Designing a minibinder for a stress-response A/B barrel protein

The target is a stress-response A/B barrel domain-containing protein from Bacteroidota.

Target sequence: MIKHIVIFKLSPPYTREEKDASVKKLKDIFGPLGEKLGFPLEYRTGVNILEADHAGDFVIDSLFASADDLNRYILSGEHKDAVARASAVRKTKLTVDYTI

Starting binder: SLLENIMAQKLKEKIKKLAKKIFDTIDKIEKLGKADEVQVLEDLHIDSMGAFMRQDFSKPDALKVAKEYWKIFSKRYKQLKKLLKKAKKDNGLQ

Predicted starting complex, target first:
């Protein structure tokens, strides 16, 4: 099985209102994606609750049965659409893929 | 079959070369001051390159899978060539 974890961090400058709207937008985009696809074993999203310079702002925490399923996700039309919609949010991304 | 495995490996190498052309084309567009216009295509390309690098091309369906990557990257390259032509025109390079 493969864990796929993505952390977004919003890129300044932004107001508090802009930050809140951006993380809500990311949650609206990615939150329903796992259920819509059906094949991810786990697919969770979360908004950071503790502010720190080294803290991320939004997490996608997913589990796939295999590398093939992770690749199906990455190449899916639903993921492509999510990436396009999320491009409106200025951010950086960190990804960790590991076996369990 | 052995023939399909040979075909898949040859196509895999073609896909690698095409993926490099895609990155080179993105770089040219960015150097013409049009980074915002290729941001989504670059993000998608990096993601699909990760998938390609993880892909096992020794399985029986390797040729079918390689053909799917070829379709994705070929379509992306065509889009980027159009954007590069437009970026050159916008910069007076006709």

All structures, and all verdicts on whether a change strengthens, weakens or maintains binding, are computed rather than measured.

1. What happens when p.Asp43Leu puts a hydrophobic side chain in the binder's second helix? The variant ranks far worse than the starting design, which remains the template, the best design so far. Asp43 only grazes target Val83, yet with leucine the binder cannot be placed reliably. So faint a contact does not explain the loss.

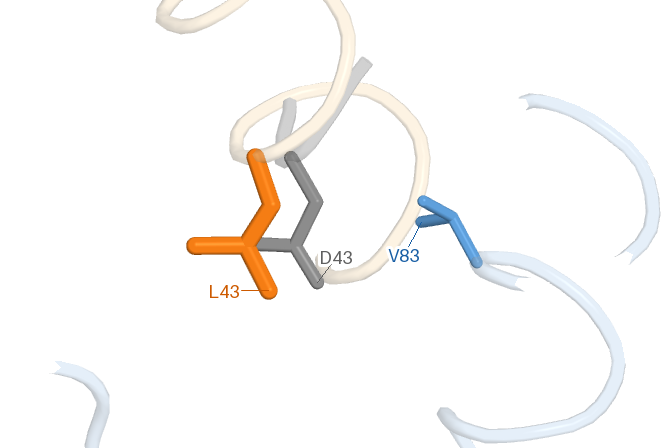
The change p.Asp43Leu, laid onto the earlier pose near target Val83, with the old side chain gray, the new one orange and the target blue. Here and below, any dashes link polar atoms that lie close in one sampled model; some don't hold up in repeat predictions, and the text doesn't count them.

2. How does p.Arg54Gly, at the end of that helix, fare? It ranks worse and is dropped. Arg54 rests against target Leu70 and hydrogen-bonds to target Asn71, whereas the glycine variant has no dependable pose. The long side chain probably helps anchor this end of the helix.

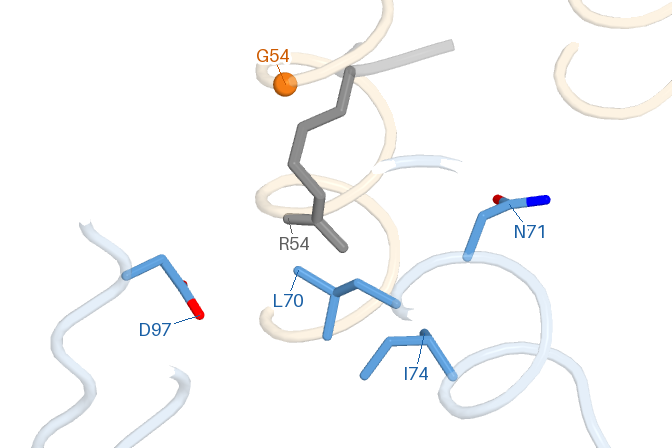
The change p.Arg54Gly with target Leu70, Asn71, Ile74 and Asp97.

3. What about p.Phe57Glu, in the loop that follows? The calculation strongly disfavors it, and the template stands. Phe57 has no lasting target contact, yet glutamate leaves the docking uncertain. The contacts offer no reason, though the ring may support the binder's own fold.

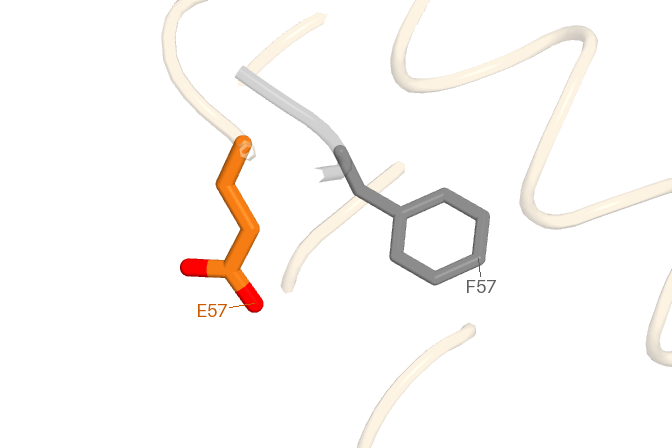
The change p.Phe57Glu, with no target residue close enough to draw.

4. What does p.Gln55Thr do in the same loop? It ranks better and becomes the template. Threonine keeps glutamine's hydrogen bond to target Asn71, while packing against target Ile74 passes from binder Ala51 to binder Asp47. A shorter, less flexible side chain may make the same bond at a lower cost in freedom.

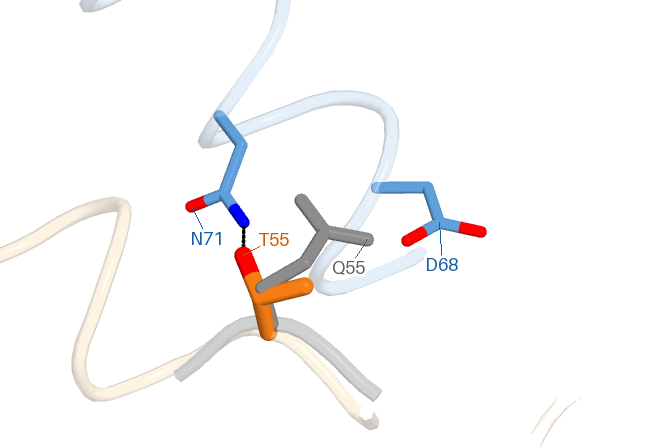
The change p.Gln55Thr with target Asp68 and Asn71.

5. Suppose p.Thr55Tyr is paired with p.Tyr69Phe, in the third helix? The pair ranks worse and is set aside. Tyr55 loses threonine's hydrogen bond and only brushes target Asp68 and Asn71, while Phe69 lies against target Leu75 as tyrosine does. The missing bond is a plausible cause, but this round does not separate the changes.

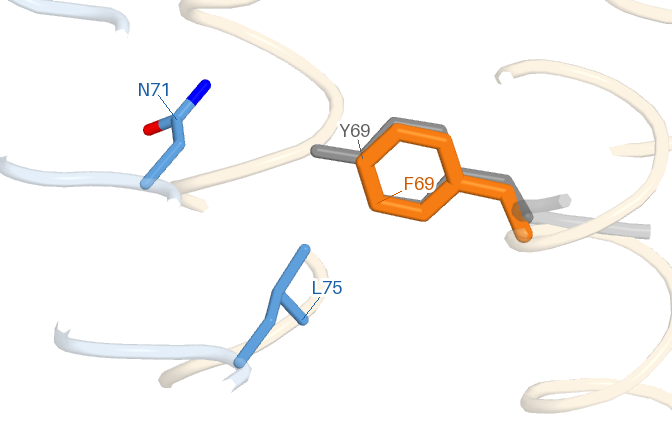
The change p.Tyr69Phe with target Asn71 and Leu75.

6. How does the second helix take p.Leu44Val? The calculation disfavors it, so leucine stays. Leu44 lies against target Lys80 and Val83, but valine scarcely reaches Val83. Although still hydrophobic, it seems too short to cover this patch.

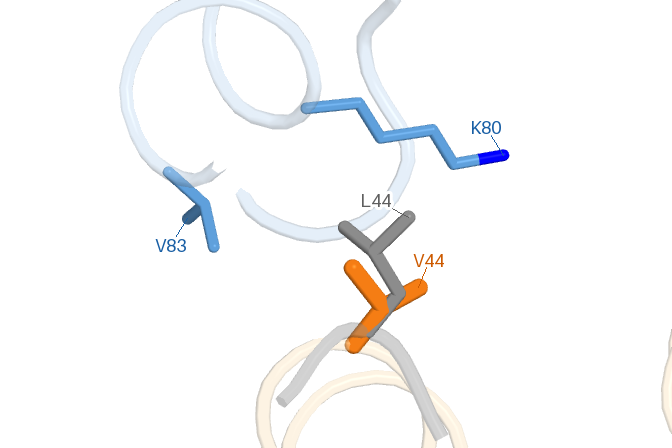
The change p.Leu44Val with target Lys80 and Val83.

7. And p.Asp47Val, one turn along? It ranks far worse and is discarded. Asp47 packs against target Ile74 and forms a salt bridge with target Lys93, while valine yields no trustworthy pose. A nonpolar group may be a poor neighbor for that lysine's charge.

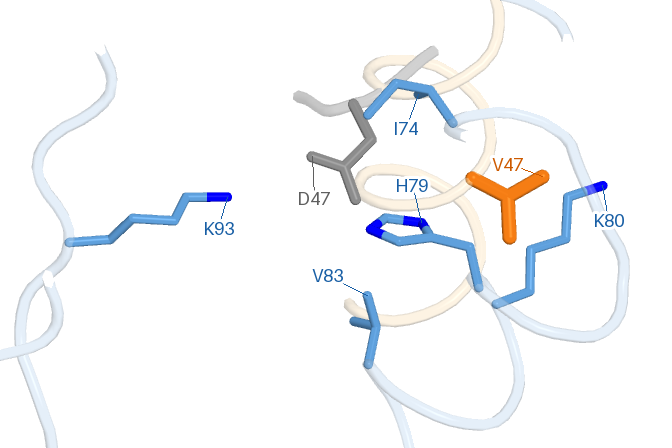
The change p.Asp47Val, laid onto the earlier pose, with target Ile74, His79, Lys80, Val83 and Lys93.

8. What follows from p.Ala51Leu, another turn along? It is strongly disfavored, and alanine remains. Ala51 sits against target Asn71 and Leu75, and its backbone hydrogen-bonds to that asparagine. With leucine no convincing complex emerges, suggesting that the helix approaches too closely here for extra bulk.

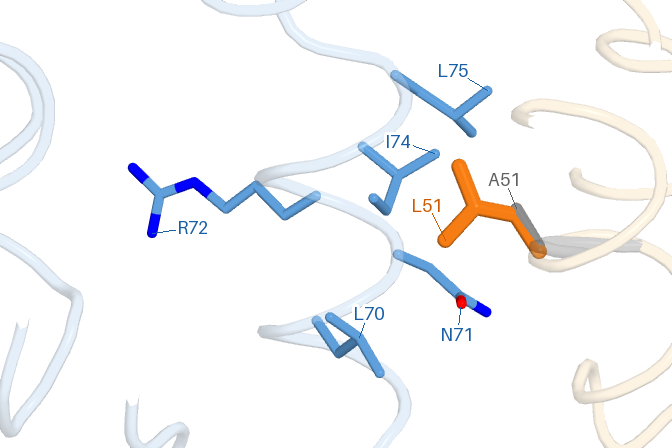
The change p.Ala51Leu, laid onto the earlier pose, with target residues including Asn71, Ile74 and Leu75.

9. Where does p.Met53Gln, also in the second helix, leave the design? It ranks better and joins Thr55 in the template. Neither residue touches the target consistently, so the contacts do not account for the gain. A polar amide may simply suit this position better.

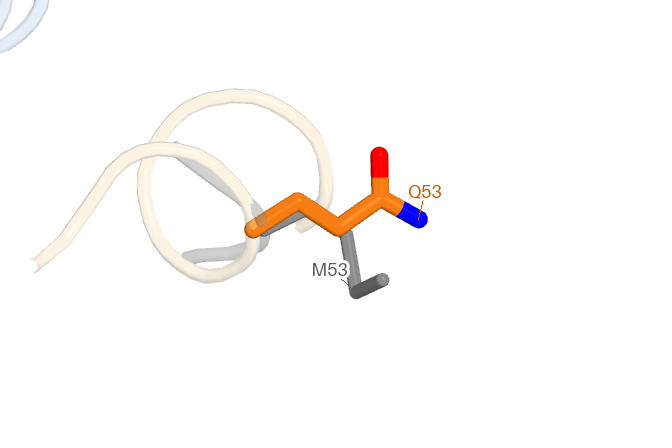
The change p.Met53Gln, with no target residue near enough to show.

10. How does p.Asp47Met compare with this template? It ranks worse and is not kept. Methionine trades aspartate's contacts with target Ile74 and Lys93 for packing against target His79 and Val83. Binder Asp43 picks up a salt bridge to Lys93, but binder Arg54 loses one that it makes in the template with target Asp97, and binder Lys75 nears the like charge of target Lys80. These electrostatic costs may outweigh the new packing.

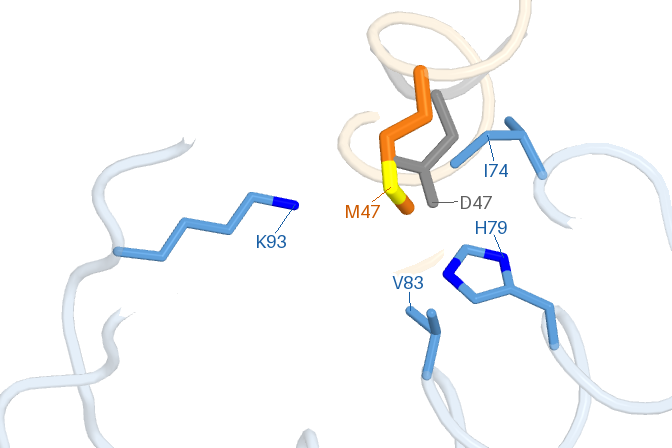
The change p.Asp47Met with target Ile74, His79, Val83 and Lys93.

11. What if the second helix takes both p.Ser48Glu and p.Arg54Tyr? The calculation strongly disfavors the pair. In the template, which stays, Ser48 grazes target Leu75 and Arg54 engages target Leu70, Asn71 and Asp97. The variant has no reliable placement. A cost for losing arginine would agree with round 2, though the glutamate may contribute.

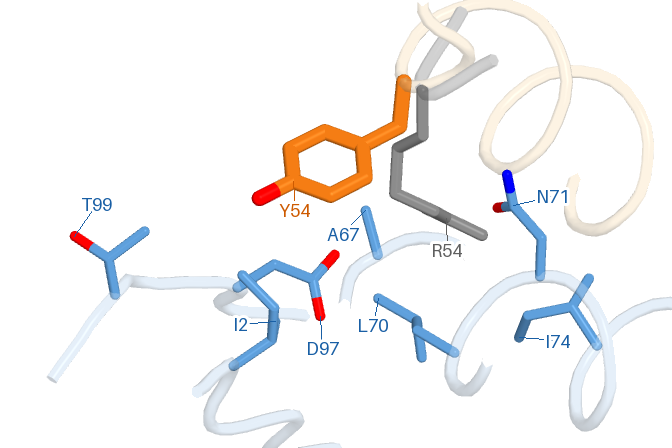
The change p.Arg54Tyr with target residues including Leu70, Asn71 and Asp97.

12. How do p.Asp43Ile and p.Ala51Gln fare together? They rank far worse, and neither is retained. The light touch of Asp43 on target Val83 and the fit of Ala51 against target Asn71 and Leu75 give way to an uncertain pose. Given rounds 1 and 8, either change could be responsible.

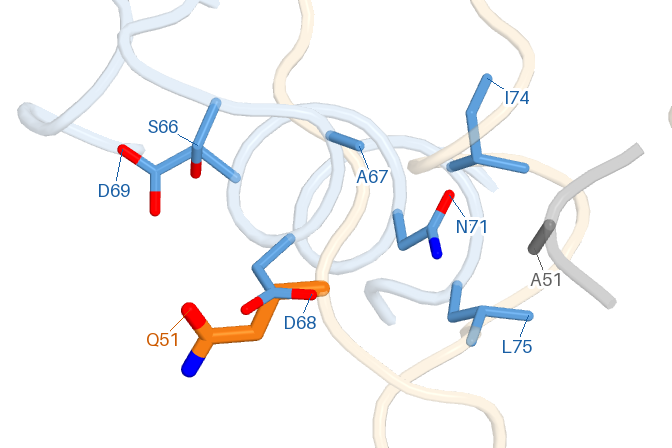
The change p.Ala51Gln, laid onto the earlier pose, with target residues including Asn71, Ile74 and Leu75.

13. What comes of reversing a loop charge with p.Lys59Glu? The design ranks worse, so lysine stays. Lys59 forms a salt bridge with target Asp68, whereas glutamate finds no stable partner. The acidic target residue presumably attracts one and repels the other.

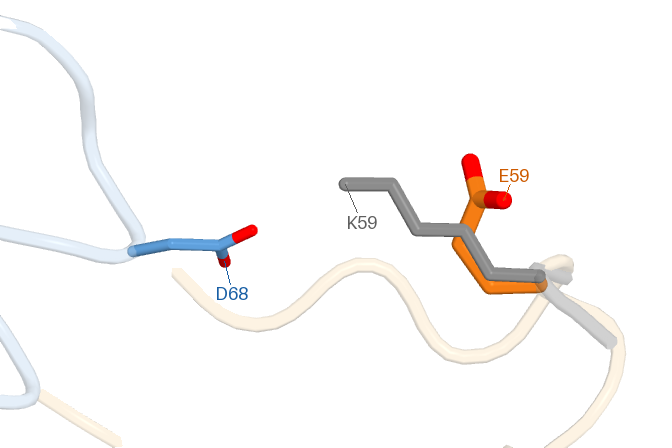
The change p.Lys59Glu with target Asp68.

14. What about p.Ser48Lys with p.Tyr69Trp? This pair is strongly disfavored and dropped. Trp69 preserves tyrosine's packing against target Leu75. Where Ser48 skims that leucine, Lys48 sits near the like charge of target Lys80, and binder Lys59 loses its bridge to target Asp68. Repulsion may matter, but the larger ring cannot be ruled out.

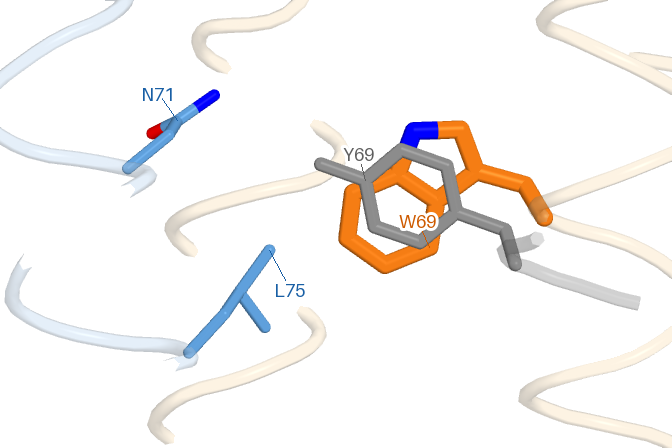
The change p.Tyr69Trp with target Asn71 and Leu75.

15. How does the calculation treat p.Asp47Trp with p.Ala51Ser? It ranks them far worse, leaving the template as it is. Tryptophan gives up the salt bridge and spreads across target His4, Val6, Ile74, His79, Val83, Lys93 and Thr95. Ser51 still hydrogen-bonds to target Asn71 and adds target Ile74 to alanine's packing, while binder Asp43 gains a hydrogen bond to target Ser87. Broader contact need not mean stronger predicted binding.

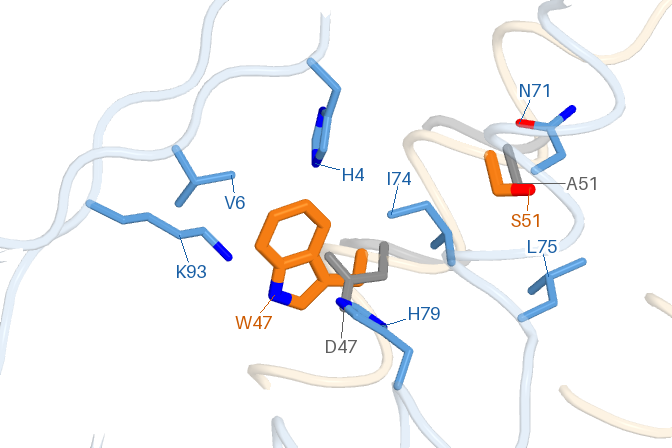
The changes p.Asp47Trp and p.Ala51Ser with target His4, Val6, Asn71, Ile74, Leu75, His79 and Lys93.

16. And if p.Ala51Ser comes with the loop change p.Asp61Glu? The variant ranks far worse and is discarded. Serine keeps alanine's backbone hydrogen bond to target Asn71 and its packing against Asn71 and Leu75, and neither acid at binder position 61 holds a target contact. The contacts leave this drop unexplained.

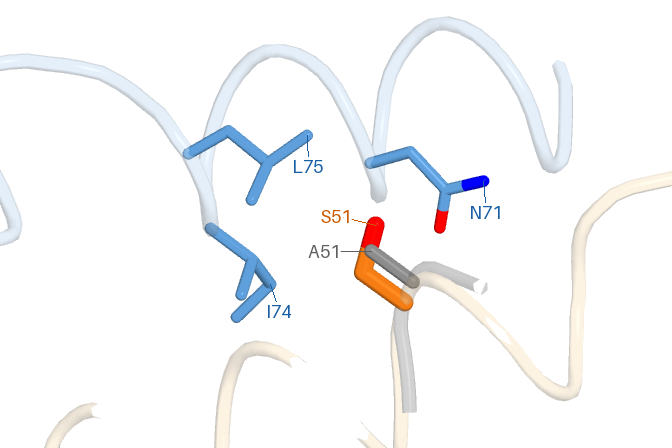
The change p.Ala51Ser with target Asn71, Ile74 and Leu75.

17. What happens with p.Ile22Gly in the first helix and p.Ile46Glu in the second? The calculation favors the pair, and both enter the template. Neither isoleucine contacts the target steadily, nor does Gly22, while Glu46 just reaches target Lys93. Binder Asp43 now packs against target Val83, and binder Asp47 loses its bridge to Lys93. Extra negative charge near that lysine may help, but neither change can be credited alone.

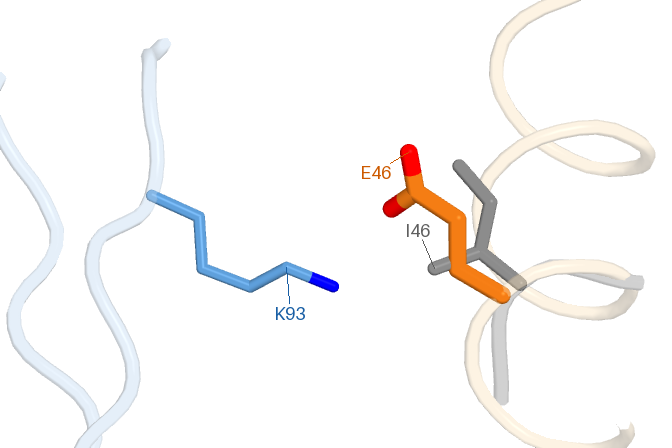
The change p.Ile46Glu with target Lys93.

18. What does p.Ala51Ser do by itself? It ranks worse, and alanine is kept. The backbone hydrogen bond to target Asn71 and the packing against Asn71 and Leu75 persist, so the contacts show no cause. Perhaps even a hydroxyl is awkward in so close a fit.

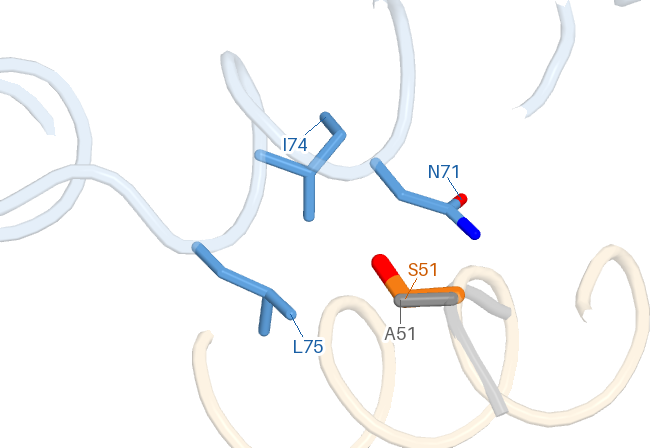
The change p.Ala51Ser beside target Asn71, Ile74 and Leu75.

The best design carries p.Ile22Gly, p.Ile46Glu, p.Met53Gln and p.Gln55Thr. It ranks far better than the start, and its interface is predicted with confidence.

Final binder: SLLENIMAQKLKEKIKKLAKKGFDTIDKIEKLGKADEVQVLEDLHEDSMGAFQRTDFSKPDALKVAKEYWKIFSKRYKQLKKLLKKAKKDNGLQ

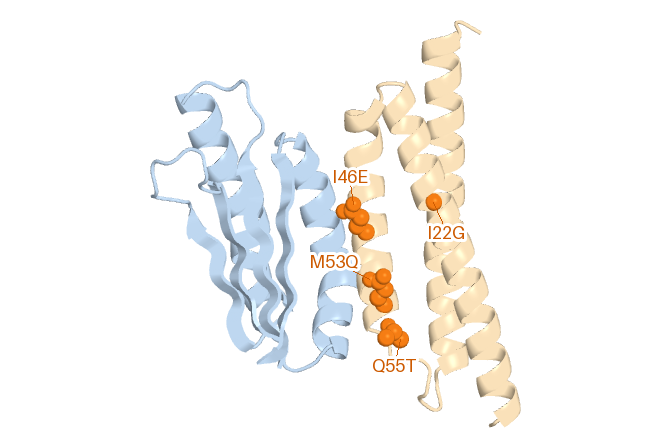
The final complex, with the target pale blue, the binder pale orange and side chains that differ from the start as orange spheres.

What, then, does this target want? The predictions favor a binder helix with hydrophobic side chains of fitting size: Val40 against target Ala84, Leu44 reaching target Lys80 and Val83, and a small Ala51 against target Asn71 and Leu75, with binder Tyr69 also covering that leucine. They favor hydrogen bonds to target Asn71 from binder Arg54, Thr55 and the Ala51 backbone, and positive charges at binder positions 54 and 59 opposite target Asp97 and Asp68. Aspartate at binder positions 43 and 47, against target Val83 and Ile74, outranks every variant with a hydrophobic replacement, although the bridge to target Lys93 appears dispensable.

In the binder, the predictions argue against enlarging Ala51, shortening Leu44, removing Arg54, reversing the charge of Lys59, or putting an acid in place of Phe57, even though that ring has no lasting contact with the target.